The starting design is a 94-residue helical minibinder that sits against an HPr domain-containing protein from Bacillaceae, using mainly its third helix with support from the fourth.

Target sequence: MIEKQYHFSASIGLARLASTLVRISNKHLSKVVVEYKGITVELDYTLESIMDVMSLDIRPGDLFHIRFVGIDEVQALQLIEDQFGKMNL

Starting design: MKEITRRIIKAAQEEDIPALFANLDLLIEAGAKEKGLTEEVALAVQDLAILGEFYRIQLAAGKVSKYLLSQIAGTGDRLIDEMERAEREAARNN

Predicted starting complex, target first:
């Protein structure tokens, strides 16, 4: 299991964050779990996962956590951090 | 597509929900038919589609948010900027 903490930036937009996380989750075997203010969302392959992340209502400037659990967890982390670098996290 | 997006921004700012949904549907349809969209334009259209779908869910649950409308308007502004940038780049390459 790998856990990372990130700052949510107003420049990223919640819709872009949600869609990016679900897309990366869909490309890996590892489970991707988002946590914000004690609430967790486990991502799967569906539009419902995008809406679940939107429902967390993560606000600009706040911290949130992502956990990666699985055989390819390092690869999933690397791809997410590459995408976050492009979004200036 | 820019005119539809401007109507989306205005509808979000005025809280004209029927106009908002009607123009979101038109934008998604237009985006699906348009060939040669840049990645940035396509992503911004997708962002608006996601925001619109989430707003529909929140409205059906009796939860409405000016913050979400402001995100729709801001994403609309960004989409216009990206379309104008794509047009300038296309003109430069001709």
């Amino acid at each position: 299991m790998i856990e990372k903490q990130y700052h949510f930036s107003a420049s990223i937009g919640l819709a872009r964050l949600a869609s990016t996380l679900v897309r990366i989750s869909n490309k890996h075997l590892s489970k991707v779990v988002v946590e914000y203010k004690g609430i967790t969302v486990e991502l799967d392959y569906t539009l419902e996962s995008i809406m679940d992340v939107m429902s967390l209502d993560i606000r600009p400037g706040d911290l949130f956590h992502i956990r990666f659990v699985g055989i390819d967890e390092v690869q999933a982390l690397q791809l997410i951090e590459d995408q976050f670098g492009k979004m200036n996290l | 597509m820019k005119e539809i997006t401007r109507r989306i921004i205005k509808a979000a700012q005025e809280e004209d929900i029927p106009a908002l949904f009607a123009n979101l549907d038109l934008l998604i349809e237009a985006g699906a038919k348009e060939k040669g969209l840049t990645e940035e334009v396509a992503l911004a259209v997708q962002d608006l589609a996601i925001l619109g779908e989430f707003y529909r869910i929140q409205l059906a649950a009796g939860k409405v948010s000016k913050y979400l409308l402001s995100q729709i308007a801001g994403t609309g502004d960004r989409l216009i900027d990206e379309m104008e940038r794509a047009e300038r780049e296309a003109a430069r390459n001709n």

On binder helix 3, Ile50, Leu51, Glu53 and Phe54 cover a largely nonpolar patch formed by target Ala15, Ile50, Met51, Met54 and Ser55. Binder Leu43 rests against target Arg16, which also forms a salt bridge with binder Asp47. On helix 4, Tyr67 meets the target loop at Arg59 and Pro60, while binder Arg78 lies near the like charge of target Arg16.

All structures and outcomes here are computed predictions, not laboratory measurements. Mutations are always in the binder, and each variant is built on and compared with the running best, initially the starting design.

## Variant 1: Ile50Val, Phe54Val

This pair is flagged for a large predicted affinity loss. The original side chains together cover target Ala15, Ile50, Met51, Met54 and Ser55, and with two valines no reliable bound arrangement emerges. Valine is probably too short to fill this patch, though either mutation could be responsible.

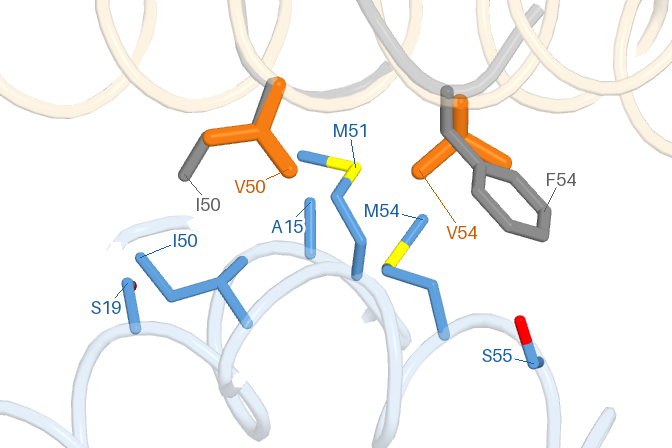
Ile50Val and Phe54Val laid onto the earlier pose, with old side chains gray, new ones orange, and target Ala15, Ser19, Ile50, Met51, Met54 and Ser55 blue. Only one of the repeated predictions is pictured each time, with dashes for its possible hydrogen bonds; the description keeps to bonds found in a majority of the models.

## Variant 2: Ile57Arg

Predicted binding strength for Ile57Arg is higher than for the running best. Isoleucine only grazes target Met51, whereas arginine lies against it and forms a salt bridge with target Glu48. The long, positively charged side chain seems to suit both neighbours. Binder Gln46 also gains a hydrogen bond to target Ser19. Ile57Arg is carried forward.

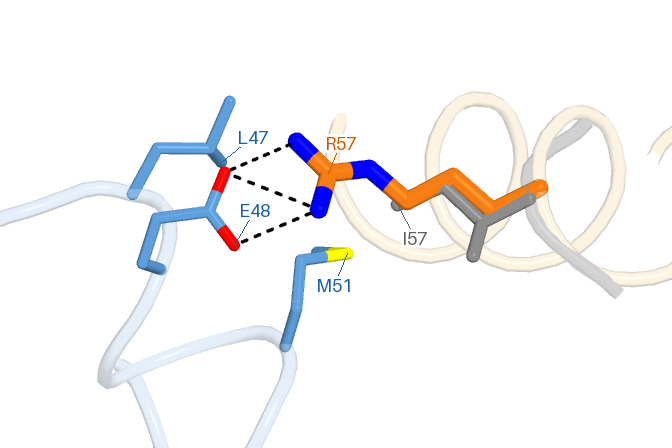
Ile57Arg beside target Leu47, Glu48 and Met51.

## Variant 3: Asp47Phe

Carrying Asp47Phe, the binder is expected to bind far worse than the running best. The ring contacts target Ala15, Arg16 and Ser19, but the salt bridge disappears. Binder Leu43 also loses target Arg16, and binder Gln46 loses its hydrogen bond. A bulky nonpolar group probably fits this polar spot poorly.

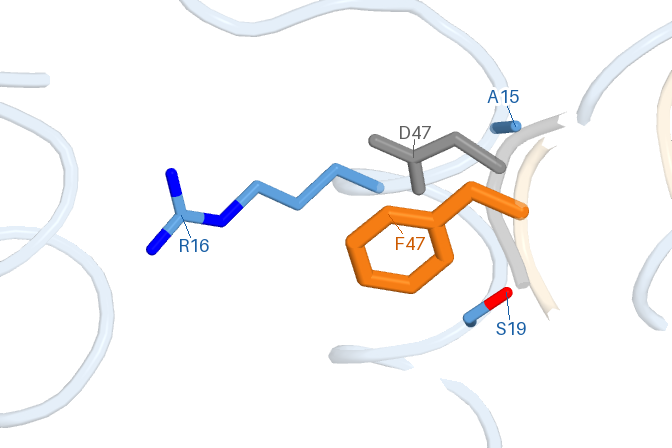
Asp47Phe beside target Ala15, Arg16 and Ser19.

## Variant 4: Phe54Trp

For predicted binding, Phe54Trp makes little difference. Both rings lie against target Met51, Met54 and Ser55, so the site appears to accept a larger aromatic without rewarding it. Phenylalanine stays.

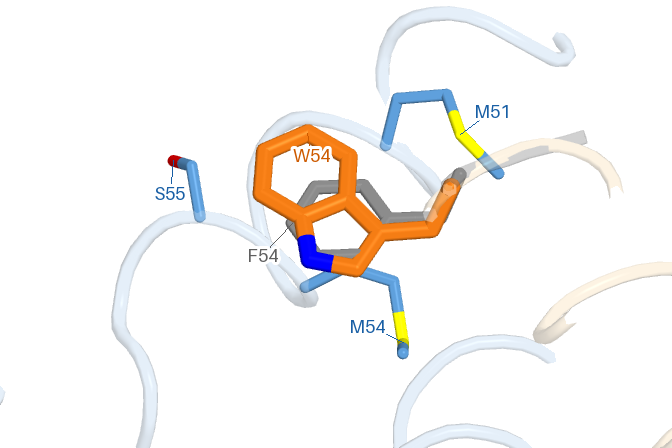
Phe54Trp against target Met51, Met54 and Ser55.

## Variant 5: Glu53Ile, Tyr55Ala

These changes help modelled binding, and both are carried forward. Binder residue 53 still touches target Met51, and isoleucine is plausibly a better partner for methionine than a charged glutamate. Binder residue 55 has no consistent target contact in either form, but an indirect contribution cannot be excluded.

Elsewhere, binder Leu51 reaches target Met54, and binder Tyr67 adds contact with target Asp57 and a hydrogen bond to the target Ile58 backbone. Binder Gln46 loses its hydrogen bond, and binder Ile50 separates from target Ile50.

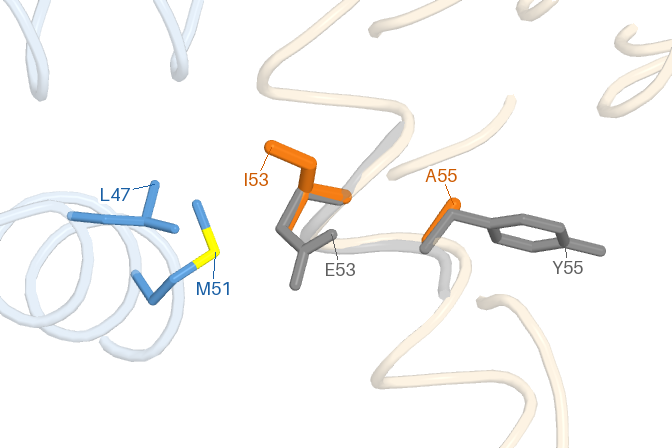
Glu53Ile and Tyr55Ala with target Leu47 and Met51.

## Variant 6: Ile50Ala, Gln71Arg

The computed effect of this pair is strongly unfavorable for binding. In the running best, binder Ile50 contacts target Ala15 and Met54, while binder Gln71 hydrogen-bonds to the target Leu14 backbone. The variant cannot be placed with confidence. Alanine may leave a hydrophobic gap, and arginine may not fit where glutamine does.

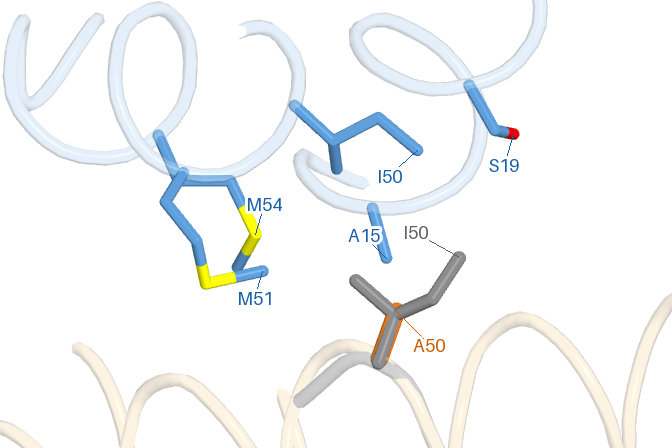
Ile50Ala laid onto the earlier pose, near target Ala15, Ser19, Ile50, Met51 and Met54.

## Variant 7: Glu40Gln, Arg57Tyr

The prediction flags a large affinity loss for these mutations. Two salt bridges go at once: binder Glu40 to target Arg16, and binder Arg57 to target Glu48. The glutamine only brushes its former partner, while the tyrosine keeps contact with target Met51. Lost charge pairing is the likely cause, with each bridge's share unknown.

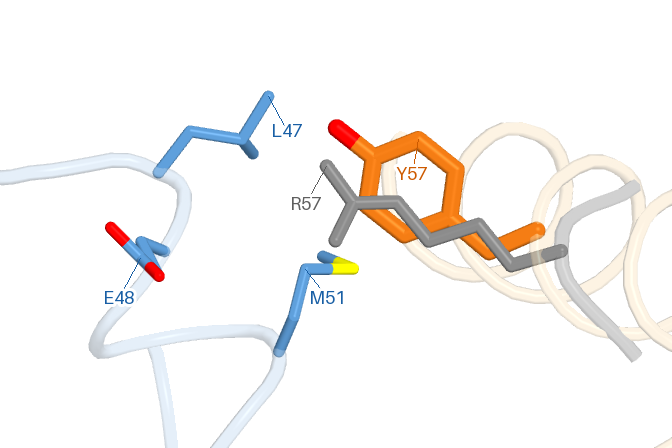
Arg57Tyr beside target Leu47, Glu48 and Met51.

## Variant 8: Arg57Lys, Arg78Leu

Modelled binding strength for this variant is lower than for the running best. Lysine keeps the positive charge but misses target Glu48 and scarcely reaches target Met51, suggesting that arginine's length and shape matter. Leucine gives up the hydrogen bonds that binder Arg78 makes to the backbone of target Ser11 and Ile12 in the running best, which could also contribute. Binder Leu51 loses target Met54.

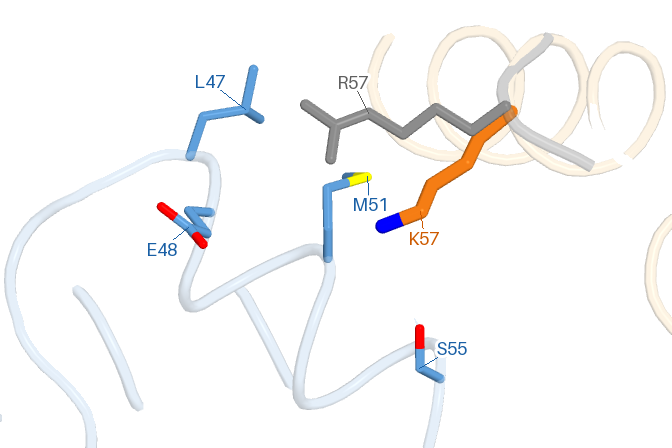
Arg57Lys with target Leu47, Glu48, Met51 and Ser55.

## Variant 9: Leu51Ile

With Leu51Ile, the binder is predicted to bind much like the running best. Isoleucine keeps target Ala15, although binder residues 50 and 51 both lose target Met54. The contacts do not explain why this costs so little. Leucine stays.

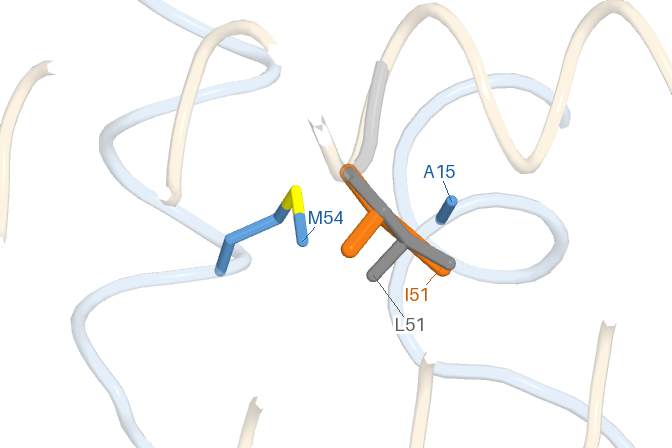
Leu51Ile near target Ala15 and Met54.

## Variant 10: Leu51His, Tyr67Phe

For binding to the target, this pair is predicted to be harmful. The more polar histidine retains target Ala15 but loses Met54. Phenylalanine, lacking tyrosine's hydroxyl, loses the hydrogen bond to target Ile58 and touches only Arg59 and Pro60 of that loop. Either change could account for the drop. Binder Gln71 also loses its backbone hydrogen bond, while binder Ile50 regains target Ile50.

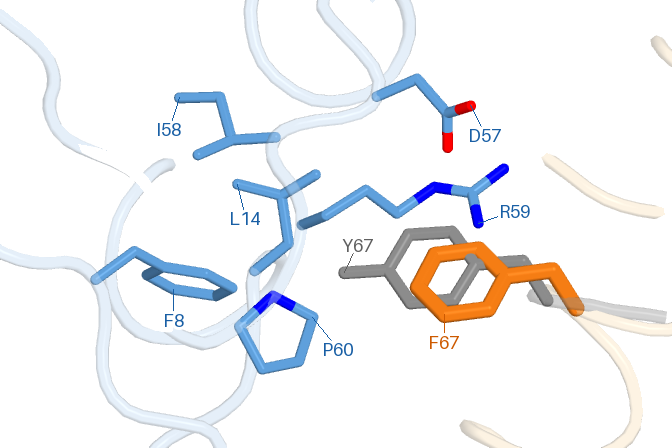
Tyr67Phe with target Phe8, Leu14 and Asp57 through Pro60.

## Variant 11: Leu51Phe, Arg57Phe

These changes severely hurt predicted binding, leaving no dependable model of the complex. Phenylalanine cannot reproduce arginine's salt bridge to target Glu48, and a ring may crowd the space where binder Leu51 meets target Ala15 and Met54.

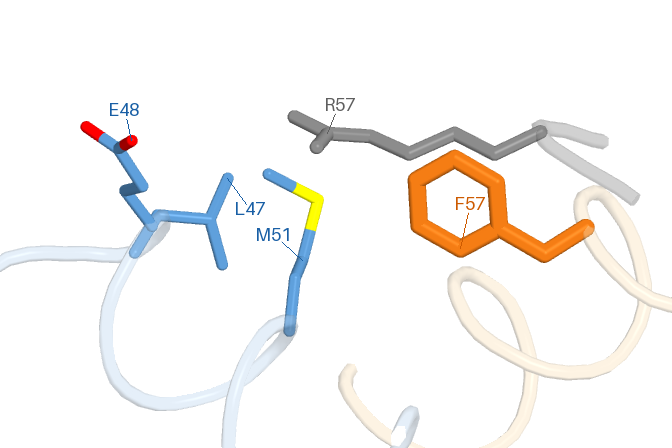
Arg57Phe with target Leu47, Glu48 and Met51.

## Variant 12: Gln71Glu, Asp81Phe

The expected effect of this pair is unfavorable for binding. Glutamine's hydrogen bond to the target Leu14 backbone gives way to glancing contact with target Gly13 and Leu14, perhaps because glutamate lacks the amide donor. Binder residue 81 makes no lasting target contact before or after, though its effect is not isolated. Binder Asp47, Leu51 and Tyr67 also lose target Ala15, Met54 and Asp57, respectively.

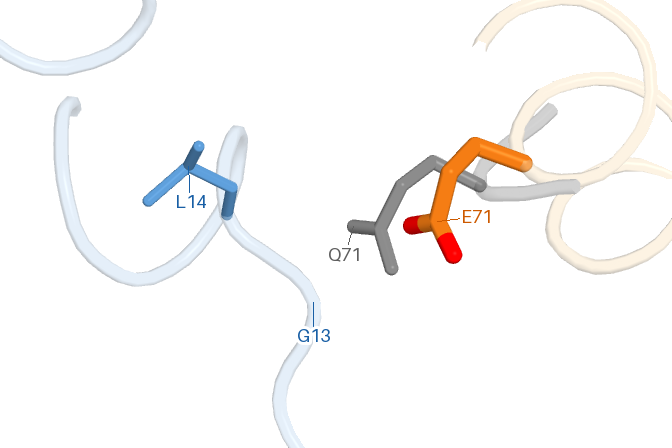
Gln71Glu beside target Gly13 and Leu14.

## Variant 13: Glu40Trp, Tyr67Lys

This combination draws a flag for a large predicted drop in affinity, and its placement on the target is uncertain. Tryptophan removes the charge that pairs with target Arg16. Lysine replaces a ring that lies along target Asp57 through Pro60, and may bring a positive charge close to target Arg59. Both ends of the interface plausibly suffer.

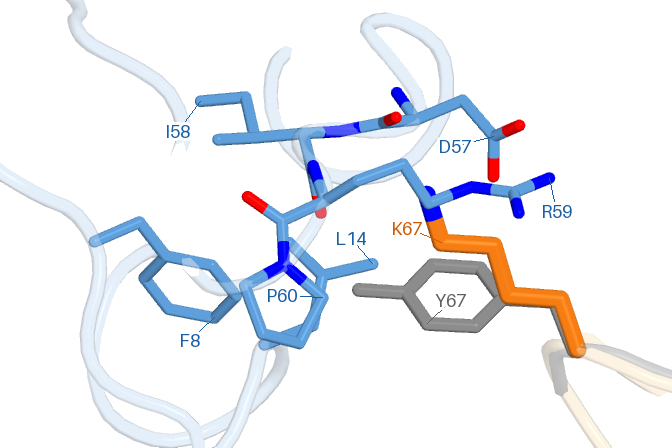
Tyr67Lys laid onto the earlier pose, with target Phe8, Leu14 and Asp57 through Pro60.

## Variant 14: Phe54Val, Gln71Met

Computed binding strength for this pair is far below that of the running best, with no trustworthy pose. Valine probably cannot span target Met51, Met54 and Ser55 as the ring does, and methionine lacks the amide that bonds to target Leu14. Phe54Val has now appeared in two large losses, though never alone.

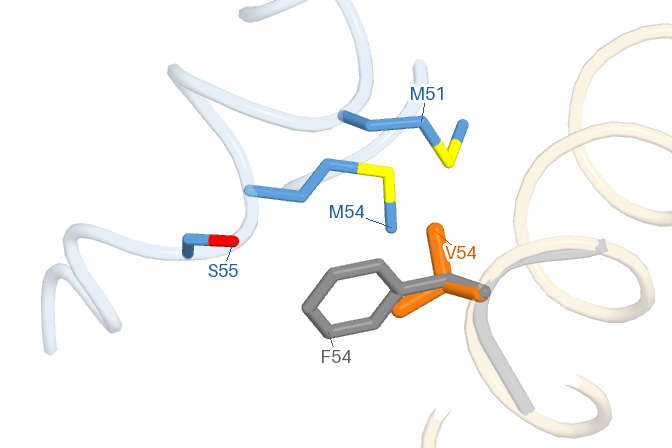
Phe54Val laid onto the earlier pose, against target Met51, Met54 and Ser55.

## Variant 15: Asp47Asn, Leu68Ile

Carrying these mutations, the binder is predicted to bind better than the running best, and both are kept. Asparagine stays against target Ala15 and Arg16 but exchanges the salt bridge for a hydrogen bond to target Ser19. A compact polar group therefore seems sufficient here, even without a charge.

Binder residue 68 shifts its faint contact from target Met54 to Leu14. Binder Ile50 regains target Ile50, and binder Leu43 loses target Arg16. Neither mutation can take sole credit.

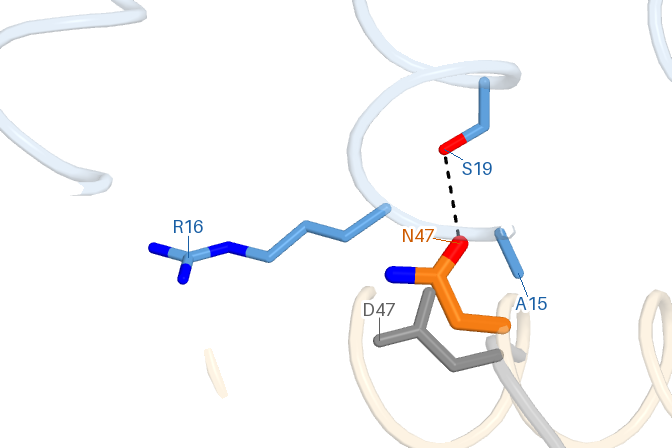
Asp47Asn beside target Ala15, Arg16 and Ser19.

## Variant 16: Phe54His

For modelled binding, Phe54His is very harmful. Histidine keeps target Met54 but loses Met51 and Ser55. Binder Ile50 picks up target Met51, while binder Gln71 no longer nestles against target Leu14. Since tryptophan is tolerated, the site probably needs a large hydrophobic ring, and histidine is smaller and more polar.

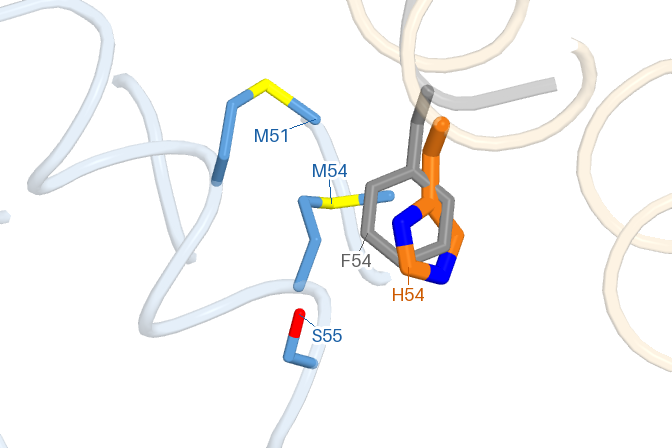
Phe54His with target Met51, Met54 and Ser55.

## Variant 17: Tyr67Phe, Arg78Asp

These changes greatly hurt predicted binding. Phenylalanine again loses target Asp57 and Ile58, including the backbone hydrogen bond. In the running best, binder Arg78 rests against target Arg16 despite their like charges. Aspartate might seem a natural partner there, but it makes no stable contact, perhaps because it is too short. Binder Gln71 also loses its packing against target Leu14. The two mutations' shares remain unresolved.

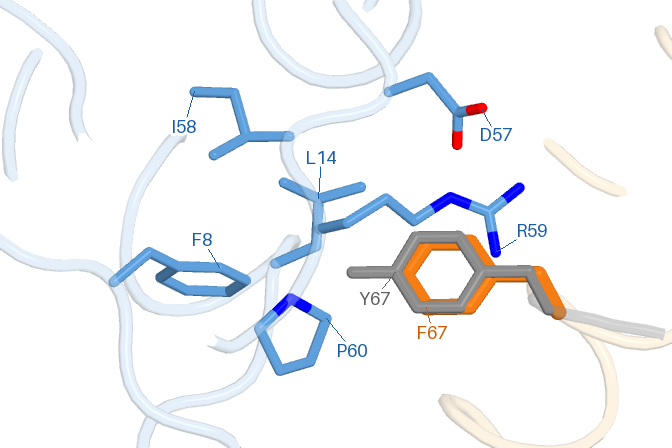
Tyr67Phe near target Phe8, Leu14 and Asp57 through Pro60.

## The overall best and what the predictions favor

Variant 15 is the overall best, with a confidently modelled interface and far better predicted binding than the start. It carries Asp47Asn, Glu53Ile, Tyr55Ala, Ile57Arg and Leu68Ile.

Final design: MKEITRRIIKAAQEEDIPALFANLDLLIEAGAKEKGLTEEVALAVQNLAILGIFARRQLAAGKVSKYILSQIAGTGDRLIDEMERAEREAARNN

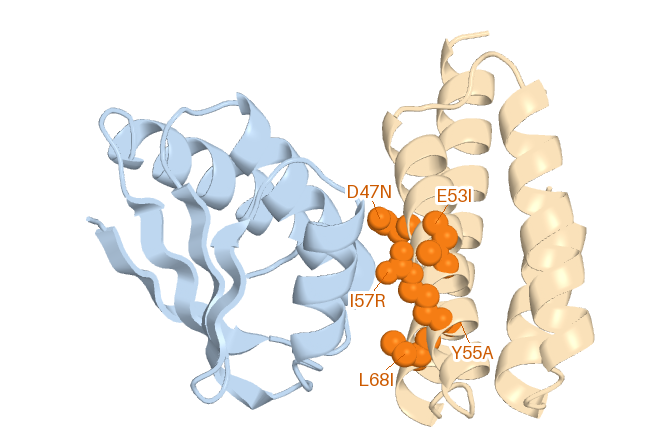
The final complex, with the target pale blue, the binder pale orange and side chains that differ from the start as orange spheres.

The predictions favor a hydrophobic centre on binder helix 3, covering target Ala15, Leu47, Ile50, Met51 and Met54. On the binder, that means isoleucine at 50 and 53, leucine or isoleucine at 51, and phenylalanine or tryptophan at 54.

Around that centre, they favor specific polar partners: Arg57 for target Glu48, a compact residue such as Asn47 for target Ser19, and probably Glu40 for target Arg16. On binder helix 4, Tyr67 and Gln71 hydrogen-bond to the target backbone at Ile58 and Leu14, respectively, and binder Arg78 appears worth keeping despite the nearby positive charge.

The clearest things to avoid in the binder, each tested alone, are phenylalanine at 47 and histidine at 54. Paired mutations also argue, less directly, against shrinking 50 or 54, putting a ring at 51, replacing Arg57 even with lysine, and removing the hydrogen-bonding groups at 67 and 71.